Nanobody design against a bacterial acyl carrier protein

Target, acyl carrier protein: MTRDEIIAGVNEILIEGFEVEPGVLKPEADLREDLELDSLDAVDLVVALEKKFKFRIQEPDARAMKKLGDIYDYIEKRPGGRKEEKSE

Starting nanobody, numbered sequentially along the chain: QVQLVESGGGLVQPGGSLRLSCAASGFDISVHLMSWVRQAPGEGFEWVSSISERGRTRDGDSAKGRFTTSRDDAKNTLYLQMSNLQPEDTGVYYCATYGVYFLTPTLASWGQGTQVTVSS

Backbone model:
């Protein structure tokens, strides 16, 4: 998966499933404050991400994710989602 | 420091009602996910319900239709209104708060619990 495909997939979940305004979807956006998600949204978001991208988010890694860019980076770095040769 | 104190438990007949309270001190519940959890005699813990910092609730199967979770952030207090209680609702009820990690709320603290006994 390319980084652009990851960004598009994550943002689609946020827009369609959580009604987040597209204009706030930038890597530096704080997941709680800038996207205005609550703790029950967070539970649902983790489930949606794991289902879409076919992985499990490990607890220590989830603790470190505070911004939208952290989600993009995490999915990209996974064995199946790591940056690979250009243009898959 | 951080404390959660449950109260309002007691002995009640089947079909009865109780309102549990959880008074928090040492922190502000307004930004935390909060939950009620119970433990029946000789059993493990069972999730009863959760309420988000925005007041949205999610109920476990045992609570649906009978229990209502609410919060009063001005009083720093969580509530559980229980109705139509049955003997299988007997147990110790705990209030729990979760930490600041957004994507994985980690259990941060819980109270000593309050006993609910449903018996004729």
């Amino acid at each position: 998966m390319t980084r652009d495909e990851i960004i598009a997939g994550v943002n689609e979940i946020l827009i369609e499933g959580f009604e987040v305004e597209p204009g706030v979807l930038k890597p530096e956006a704080d997941l709680r404050e800038d996207l205005e998600l609550d703790s029950l949204d967070a539970v649902d978001l983790v489930v949606a991400l794991e289902k879409k991208f076919k992985f499990r988010i490990q607890e220590p890694d989830a603790r470190a994710m505070k911004k939208l860019g952290d989600i993009y980076d995490y999915i990209e770095k996974r064995p199946g989602g790591r940056k690979e040769e250009k243009s898959e | 420091q951080v404390q959660l104190v449950e109260s309002g438990g007691g002995l009640v007949q089947p079909g009865g009602s109780l309102r549990l309270s959880c008074a928090a001190s040492g922190f502000d519940i307004s930004v935390h996910l909060m939950s009620w959890v119970r433990q029946a005699p000789g059993e493990g813990f069972e999730w009863v319900s959760s309420i988000s910092e925005r007041g949205r609730t999610r109920d476990g199967d045992s609570a649906k239709g009978r229990f209502t979770t609410s919060r009063d952030d001005a009083k720093n207090t969580l509530y559980l209104q229980m109705s139509n209680l049955q003997p299988e609702d007997t147990g110790v009820y705990y209030c729990a708060t979760y930490g600041v990690y957004f994507l994985t709320p980690t259990l941060a603290s819980w109270g000593q619990g309050t006993q609910v006994t449903v018996s004729s």

All structures and binding effects here are computed, not measured, and may be mistaken.

Mutant 1. Arg54→Met alters CDR2 of the starting nanobody, the first template. The arginine lies against the target's Glu36 and Asp38 and hydrogen-bonds to the Glu36 backbone. The mutation is predicted to be harmless but no help, so the template stays. Methionine keeps only the Asp38 contact, while the backbone of the binder's Val100 gains a hydrogen bond to target Arg32. The bond to Glu36 appears dispensable.

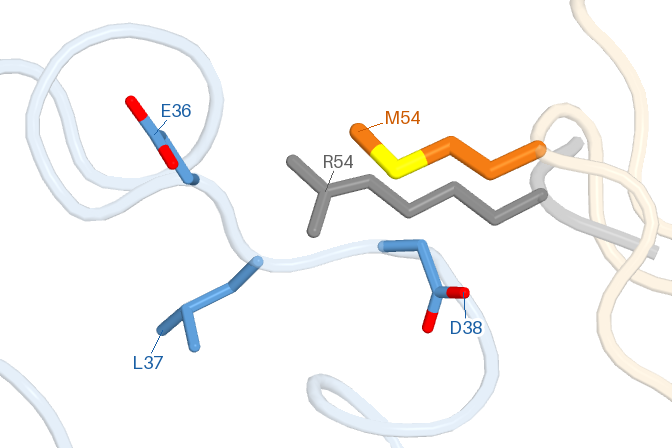
Arg54→Met beside target Glu36, Leu37 and Asp38, with the old side chain in gray, the new one in orange and target residues in blue. Throughout, dashed lines are the polar contacts of just the one model drawn; the text follows the consensus of the predictions, so the two can differ.

Mutant 2. Leu33→Val/Arg56→Asn changes a CDR1 leucine resting on the target's Ser39 and Leu40, and a CDR2 arginine that forms salt bridges with its Asp38 and Asp41. This mutant is predicted to bind worse and is dropped. It cannot be placed reliably on the target. Valine has less reach and asparagine has no charge, so either or both could be responsible.

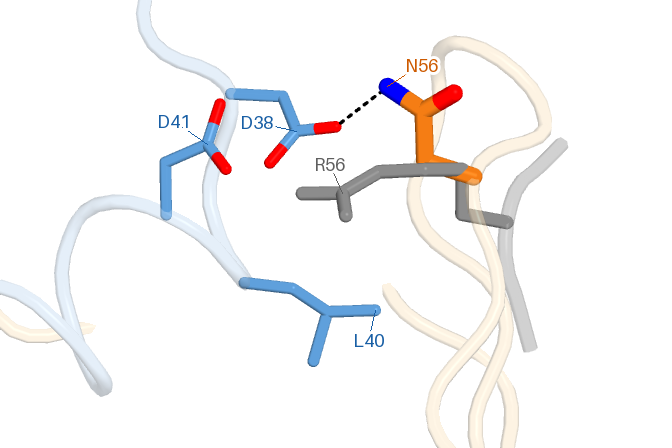
Arg56→Asn with target Asp38, Leu40 and Asp41.

Mutant 3. Phe102→Gly removes a CDR3 ring that contacts the target's Leu31, Arg32, Leu37, Asp38 and Ala42. The mutation is predicted to be highly advantageous and gives the new template. The glycine backbone hydrogen-bonds to target Arg32 and to the backbone of Arg63. Next door, the binder's Leu103 reaches target Leu45 and forms a backbone-to-backbone hydrogen bond with Ala62, although binder Glu53 now sits near the like charge of target Asp38. Despite its contacts, the ring probably kept the loop from settling closely, which a small, flexible glycine allows.

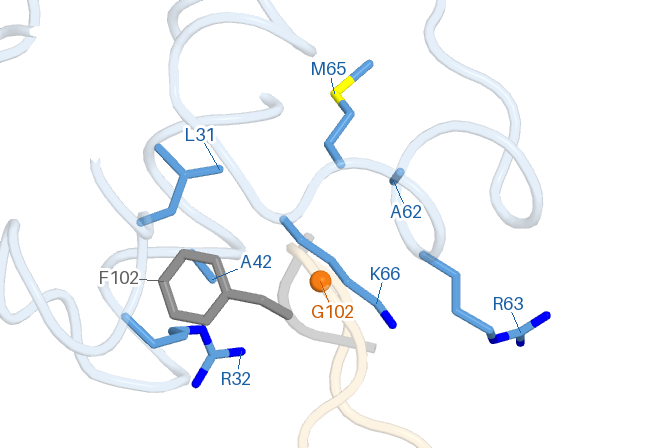
Phe102→Gly among target Leu31, Arg32, Ala42, Ala62, Arg63, Met65 and Lys66.

Mutant 4. In Arg56→Tyr/Thr106→Gly, the arginine being replaced pairs with the target's Asp38, Asp41 and Asp44 and leans on Leu40, while the CDR3 threonine only grazes target Arg63. The combination is predicted to be very damaging and is set aside. No dependable binding arrangement emerges. Losing a positive charge among the aspartates is a plausible cause, but glycine could also loosen CDR3, and the two effects are not separated.

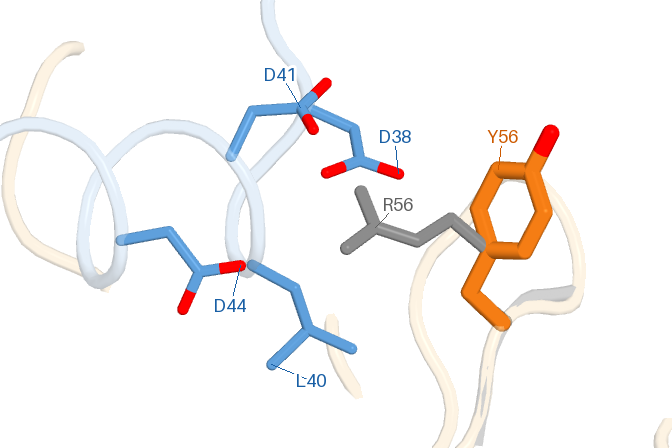
Arg56→Tyr laid onto the earlier design's pose, with target Asp38, Leu40, Asp41 and Asp44.

Mutant 5. Leu33→Phe/Leu103→Trp makes two leucines aromatic. Leu33 touches the target's Ser39 and Leu40, and Leu103 sits in a hydrophobic pocket formed by its Leu31, Ala42, Leu45, Val46, Ala62, Met65 and Ile71. The mutant is predicted to bind much worse, leaving the template unchanged. Its position on the target is uncertain. Tryptophan may overfill the pocket, or phenylalanine may crowd the start of the helix at Ser39.

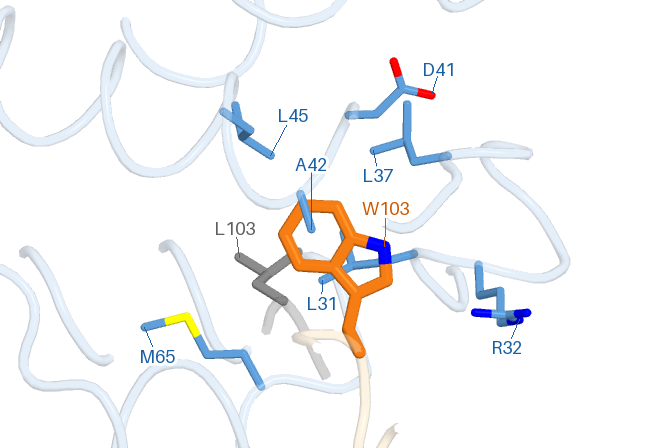
Leu103→Trp with target Leu31, Arg32, Leu37, Asp41, Ala42, Leu45 and Met65.

Mutant 6. Arg54→Lys swaps one positive side chain for another. In the present template, the arginine lies on target Asp38 and forms salt bridges with it and Asp41. The swap is predicted to be tolerated, with no clear gain, and is not adopted. Lysine stays against Asp38 and trades the salt bridges for a hydrogen bond to the target's Glu36 backbone. Together with the methionine result, this suggests that position 54 accepts various long, flexible side chains.

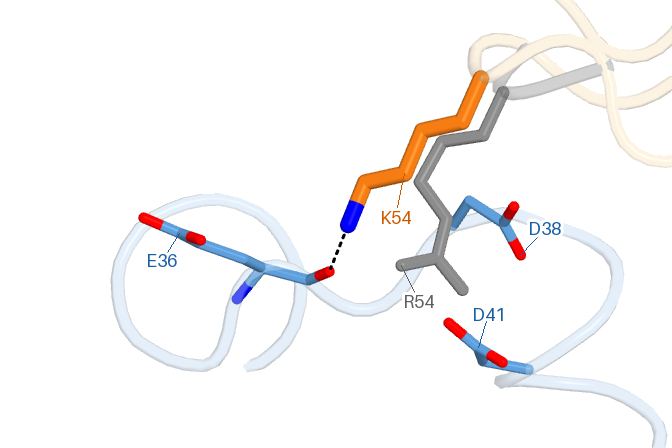
Arg54→Lys near target Glu36, Asp38 and Asp41.

Mutant 7. Pro105→Val replaces a CDR3 proline that rests on the target's Val43. The mutation is predicted to be helpful, and this mutant becomes the template. Valine keeps the same hydrophobic contact, and the close approach of binder Glu53 to target Asp38 disappears. The local contacts do little to explain the gain. Freeing the backbone from the proline ring may let the loop sit more comfortably.

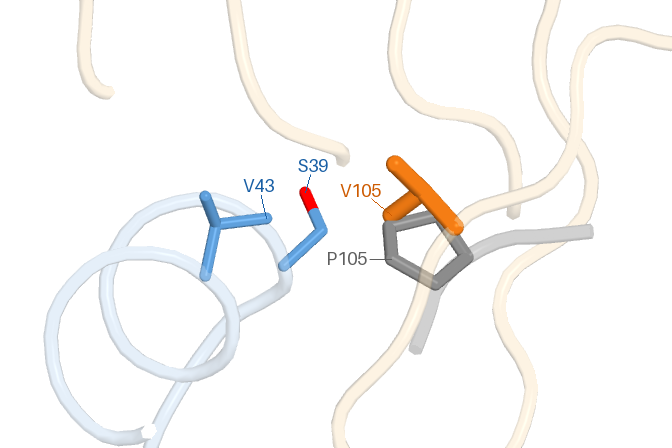
Pro105→Val beside target Ser39 and Val43.

Mutant 8. Arg58→His changes a CDR2 residue that lies along the target's Leu40 and forms a salt bridge with Asp44. Histidine is predicted to be harmful, so arginine stays. The ring still touches Leu40, but the link to Asp44 becomes an ordinary hydrogen bond. A shorter, mostly neutral side chain is probably a weaker partner for that carboxylate.

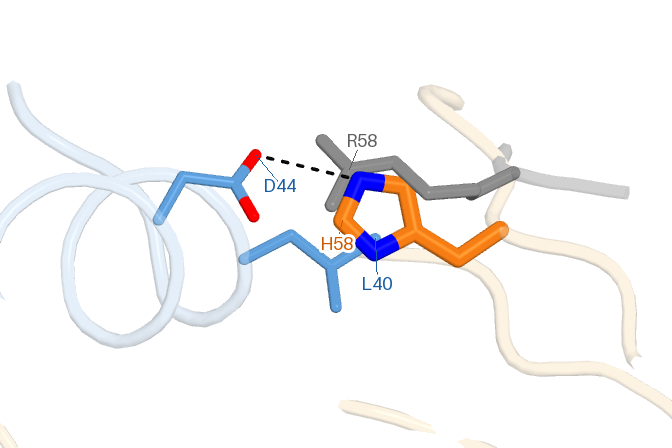
Arg58→His with target Leu40 and Asp44.

Mutant 9. Glu53→Tyr alters a CDR2 glutamate that contacts the target's Asp38 and Ser39 and hydrogen-bonds to both the side chain and the backbone of Ser39. The result is predicted to bind far worse and is discarded. No convincing complex is obtained. Ser39 begins a helix, where exposed backbone NH groups suit a carboxylate, and a bulky neutral ring probably cannot fill that role.

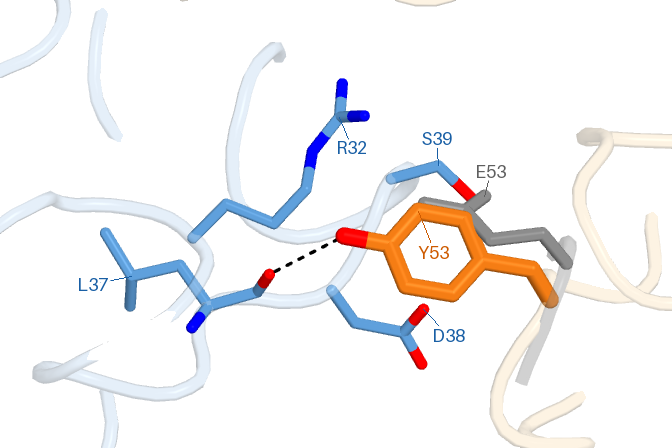
Glu53→Tyr with target Arg32, Leu37, Asp38 and Ser39.

Mutant 10. Glu53→His puts a smaller, polar ring in place of the same glutamate, the hydrogen-bonding partner of target Ser39. It is predicted to be severely damaging, and the template stands. Again the binder finds no well-defined position. Histidine can form hydrogen bonds, but it lacks the glutamate's shape and negative charge, either of which may matter.

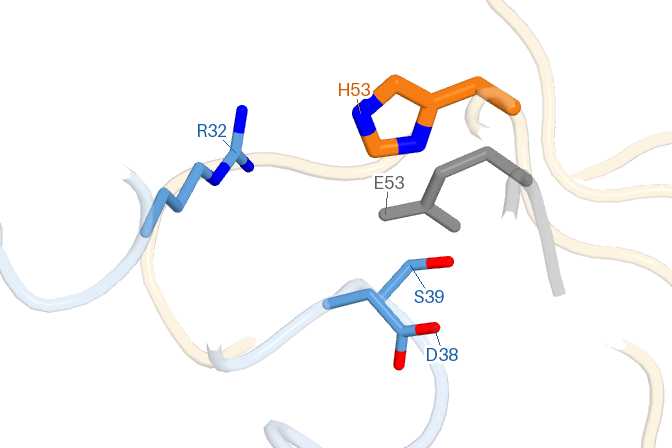
Glu53→His with target Arg32, Asp38 and Ser39.

Mutant 11. Glu53→Gln keeps the shape of the side chain that meets target Asp38 and Ser39 but removes its charge. Even this is predicted to be very harmful, and glutamate is retained. Glutamine preserves both hydrogen bonds to Ser39 and the contact with Asp38, losing only some packing against Ser39. So small a change in contacts hardly explains the outcome. All three replacements lack the negative charge, which may strengthen the bonds at the helix start or attract target Arg32, the glutamate's salt-bridge partner in the starting design.

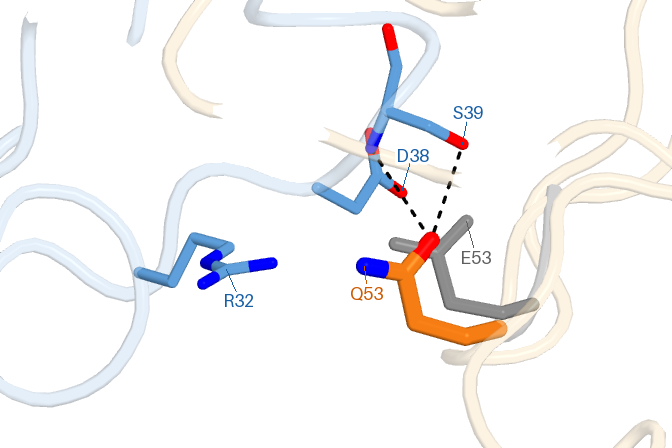
Glu53→Gln with target Arg32, Asp38 and Ser39.

Mutant 12. Ser52→Val replaces a small CDR2 residue that hydrogen-bonds to the target's Asp38 and touches both Asp38 and Leu40. The mutant is predicted to bind much worse and goes no further. Valine still touches both but cannot make the hydrogen bond. The binder also loses the packing of Glu53 on target Ser39 and of Arg54 on Asp38, along with a hydrogen bond from Thr106 to target Arg63. A branched, nonpolar group against the carboxylate probably displaces the loop.

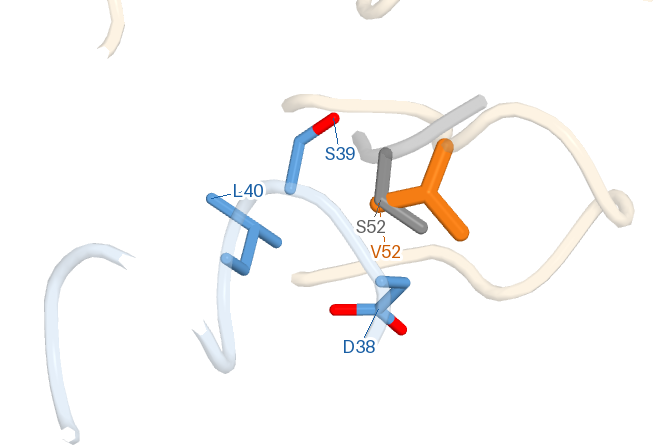
Ser52→Val beside target Asp38, Ser39 and Leu40.

Mutant 13. Arg58→Ser/Gly102→Arg shortens the residue that contacts target Leu40 and pairs with Asp44. It also enlarges the glycine, which in this template only brushes the target's Arg32, Ala42, Ala62, Arg63 and Met65. The pair is predicted to be strongly damaging and is not kept. The modelled complex is too uncertain for its contacts to be read. Serine gives up the salt bridge, and arginine brings bulk and positive charge between two target arginines, so both mutations are suspect.

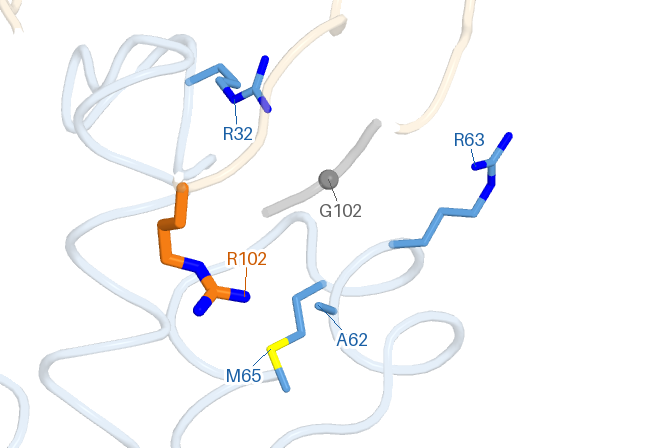
Gly102→Arg laid onto the earlier design's pose, with target Arg32, Ala62, Arg63 and Met65.

Mutant 14. Ser50→Tyr/Arg56→Leu changes two CDR2 residues, a serine in marginal contact with target Leu40 and the arginine that pairs with Asp38 and Asp41. Together they are predicted to be very harmful, so the template is unchanged. Tyrosine gains no real contact, leucine only skims those three target residues, and the binder's Glu53 and Arg54 lose their packing on Ser39 and Asp38, respectively. Every mutant lacking Arg56 has fared worse, which suggests that its charge matters, though each carried a second mutation.

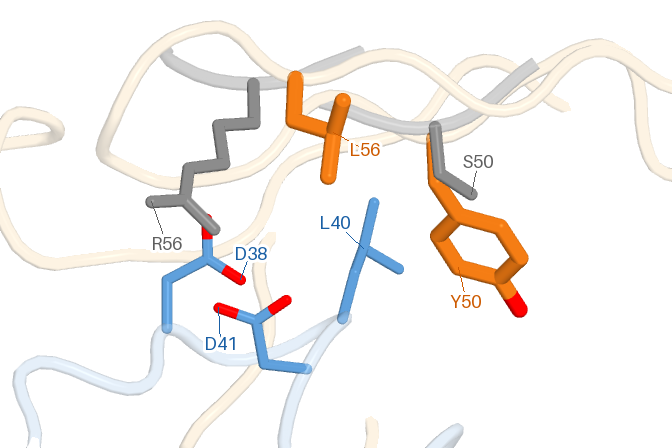
Arg56→Leu and Ser50→Tyr with target Asp38, Leu40 and Asp41.

Mutant 15. Val100→Leu/Val105→Asp changes two CDR3 valines, the first resting on the target's Arg32 and Ser39 and the second on its Val43. This mutant is predicted to bind far worse and is left behind. Leucine keeps the same partners, but aspartate makes no lasting contact, and binder Glu53 loses its packing on target Ser39. The likelier cause is the aspartate, a negative charge facing a hydrophobic spot on an acidic helix, although it is not tested alone.

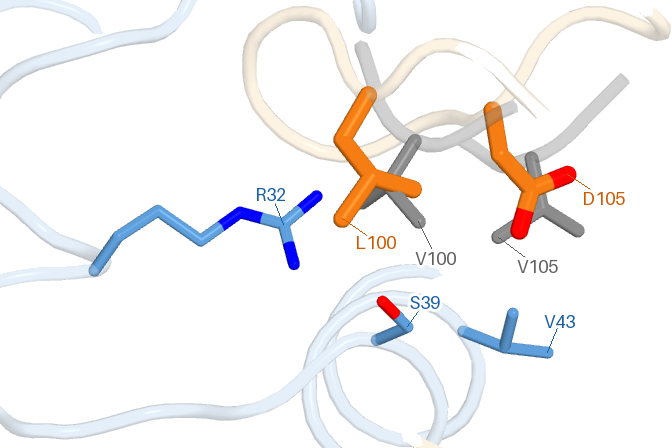
Val100→Leu and Val105→Asp with target Arg32, Ser39 and Val43.

Mutant 16. In Arg54→Lys/Val100→Met, the outgoing arginine now hydrogen-bonds to the backbone of target Arg32 and Glu36 and lies against Glu36 and Asp38, while the valine touches Arg32 and Ser39. The combination is predicted to be advantageous and becomes the template. Lysine bonds to the Glu36 backbone, forms a salt bridge with Asp41, and lies on Asp38, to which its own backbone hydrogen-bonds. Methionine extends across target Arg32, Asp38 and Ala42. The binder's Arg56 gains contact with target Leu40 and its Val105 with Ser39, while Ser52 loses packing on Asp38 and Glu53 again approaches that like charge. Methionine may fill some of the space Phe102 once occupied. Lysine alone was neutral, but on an earlier template, so the gain cannot be firmly assigned.

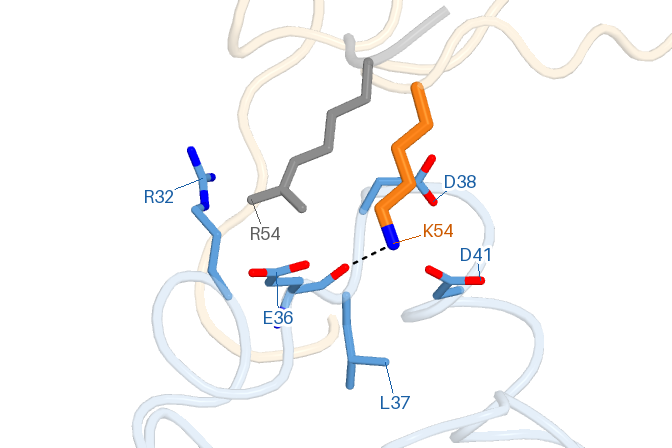
Arg54→Lys with target Arg32, Glu36, Leu37, Asp38 and Asp41.

Mutant 17. Tyr101→Glu replaces a CDR3 ring that lies against the target's Arg63. The mutation is predicted to be harmless, without clear benefit, and tyrosine stays. Glutamate touches the same arginine but forms no salt bridge. This position seems to require neither the ring nor a complementary charge.

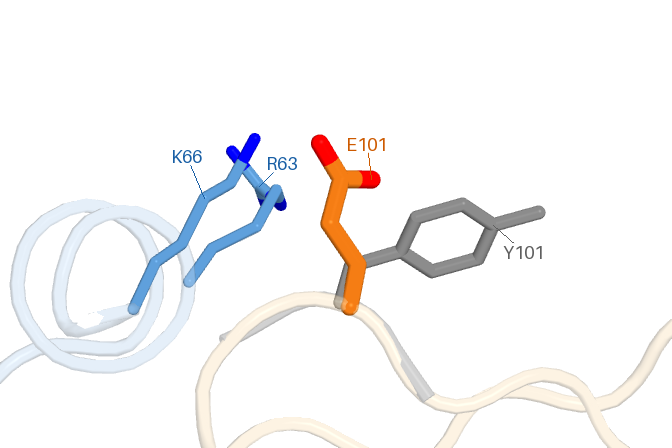
Tyr101→Glu near target Arg63 and Lys66.

The best design is mutant 16, which carries Arg54→Lys/Val100→Met/Phe102→Gly/Pro105→Val. It is predicted to bind far better than the starting nanobody, and its interface is modelled with confidence.

Final sequence: QVQLVESGGGLVQPGGSLRLSCAASGFDISVHLMSWVRQAPGEGFEWVSSISEKGRTRDGDSAKGRFTTSRDDAKNTLYLQMSNLQPEDTGVYYCATYGMYGLTVTLASWGQGTQVTVSS

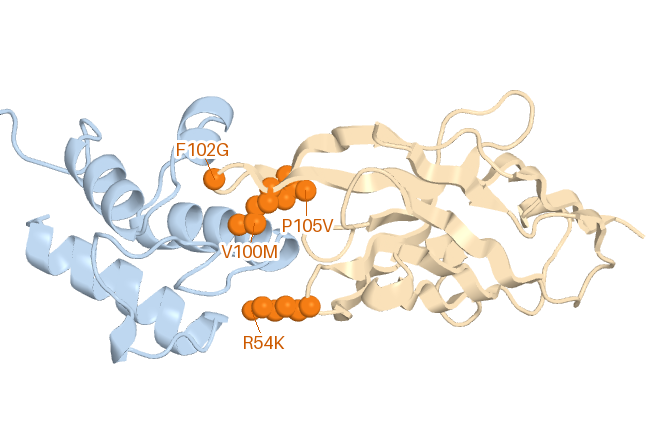
The whole final complex, with the target in pale blue, the binder in pale orange and side chains that differ from the start as orange spheres.

The predictions favor a binder that meets the target's acidic stretch, from Asp38 to Asp44, with polar and charged CDR2 residues. Ser52 supplies a small hydroxyl for target Asp38, and Arg56 and Arg58 supply long positive side chains for Asp41 and Asp44. Position 53 favors glutamate at target Ser39 despite the neighboring acid, and even glutamine is a poor substitute. Position 54 is more forgiving, accepting arginine, lysine or methionine.

In CDR3, the predictions favor glycine at 102, which appears to let Leu103 settle into the target's hydrophobic pocket around Leu45, Val46 and Met65. Valine at 105 suits target Val43, and methionine at 100 is favored in combination with Lys54. Leu33 in CDR1 covers target Ser39 and Leu40, and Thr104 lies against Glu59, Ala62 and Arg63, though neither is varied alone. Position 101 takes tyrosine or glutamate.

The clearest things to avoid are a neutral residue at 53, valine at 52, histidine at 58 and phenylalanine at 102. Paired mutations also warn, less conclusively, against removing the charge at 56, resizing Leu33, enlarging Leu103, and placing arginine at 102 or aspartate at 105.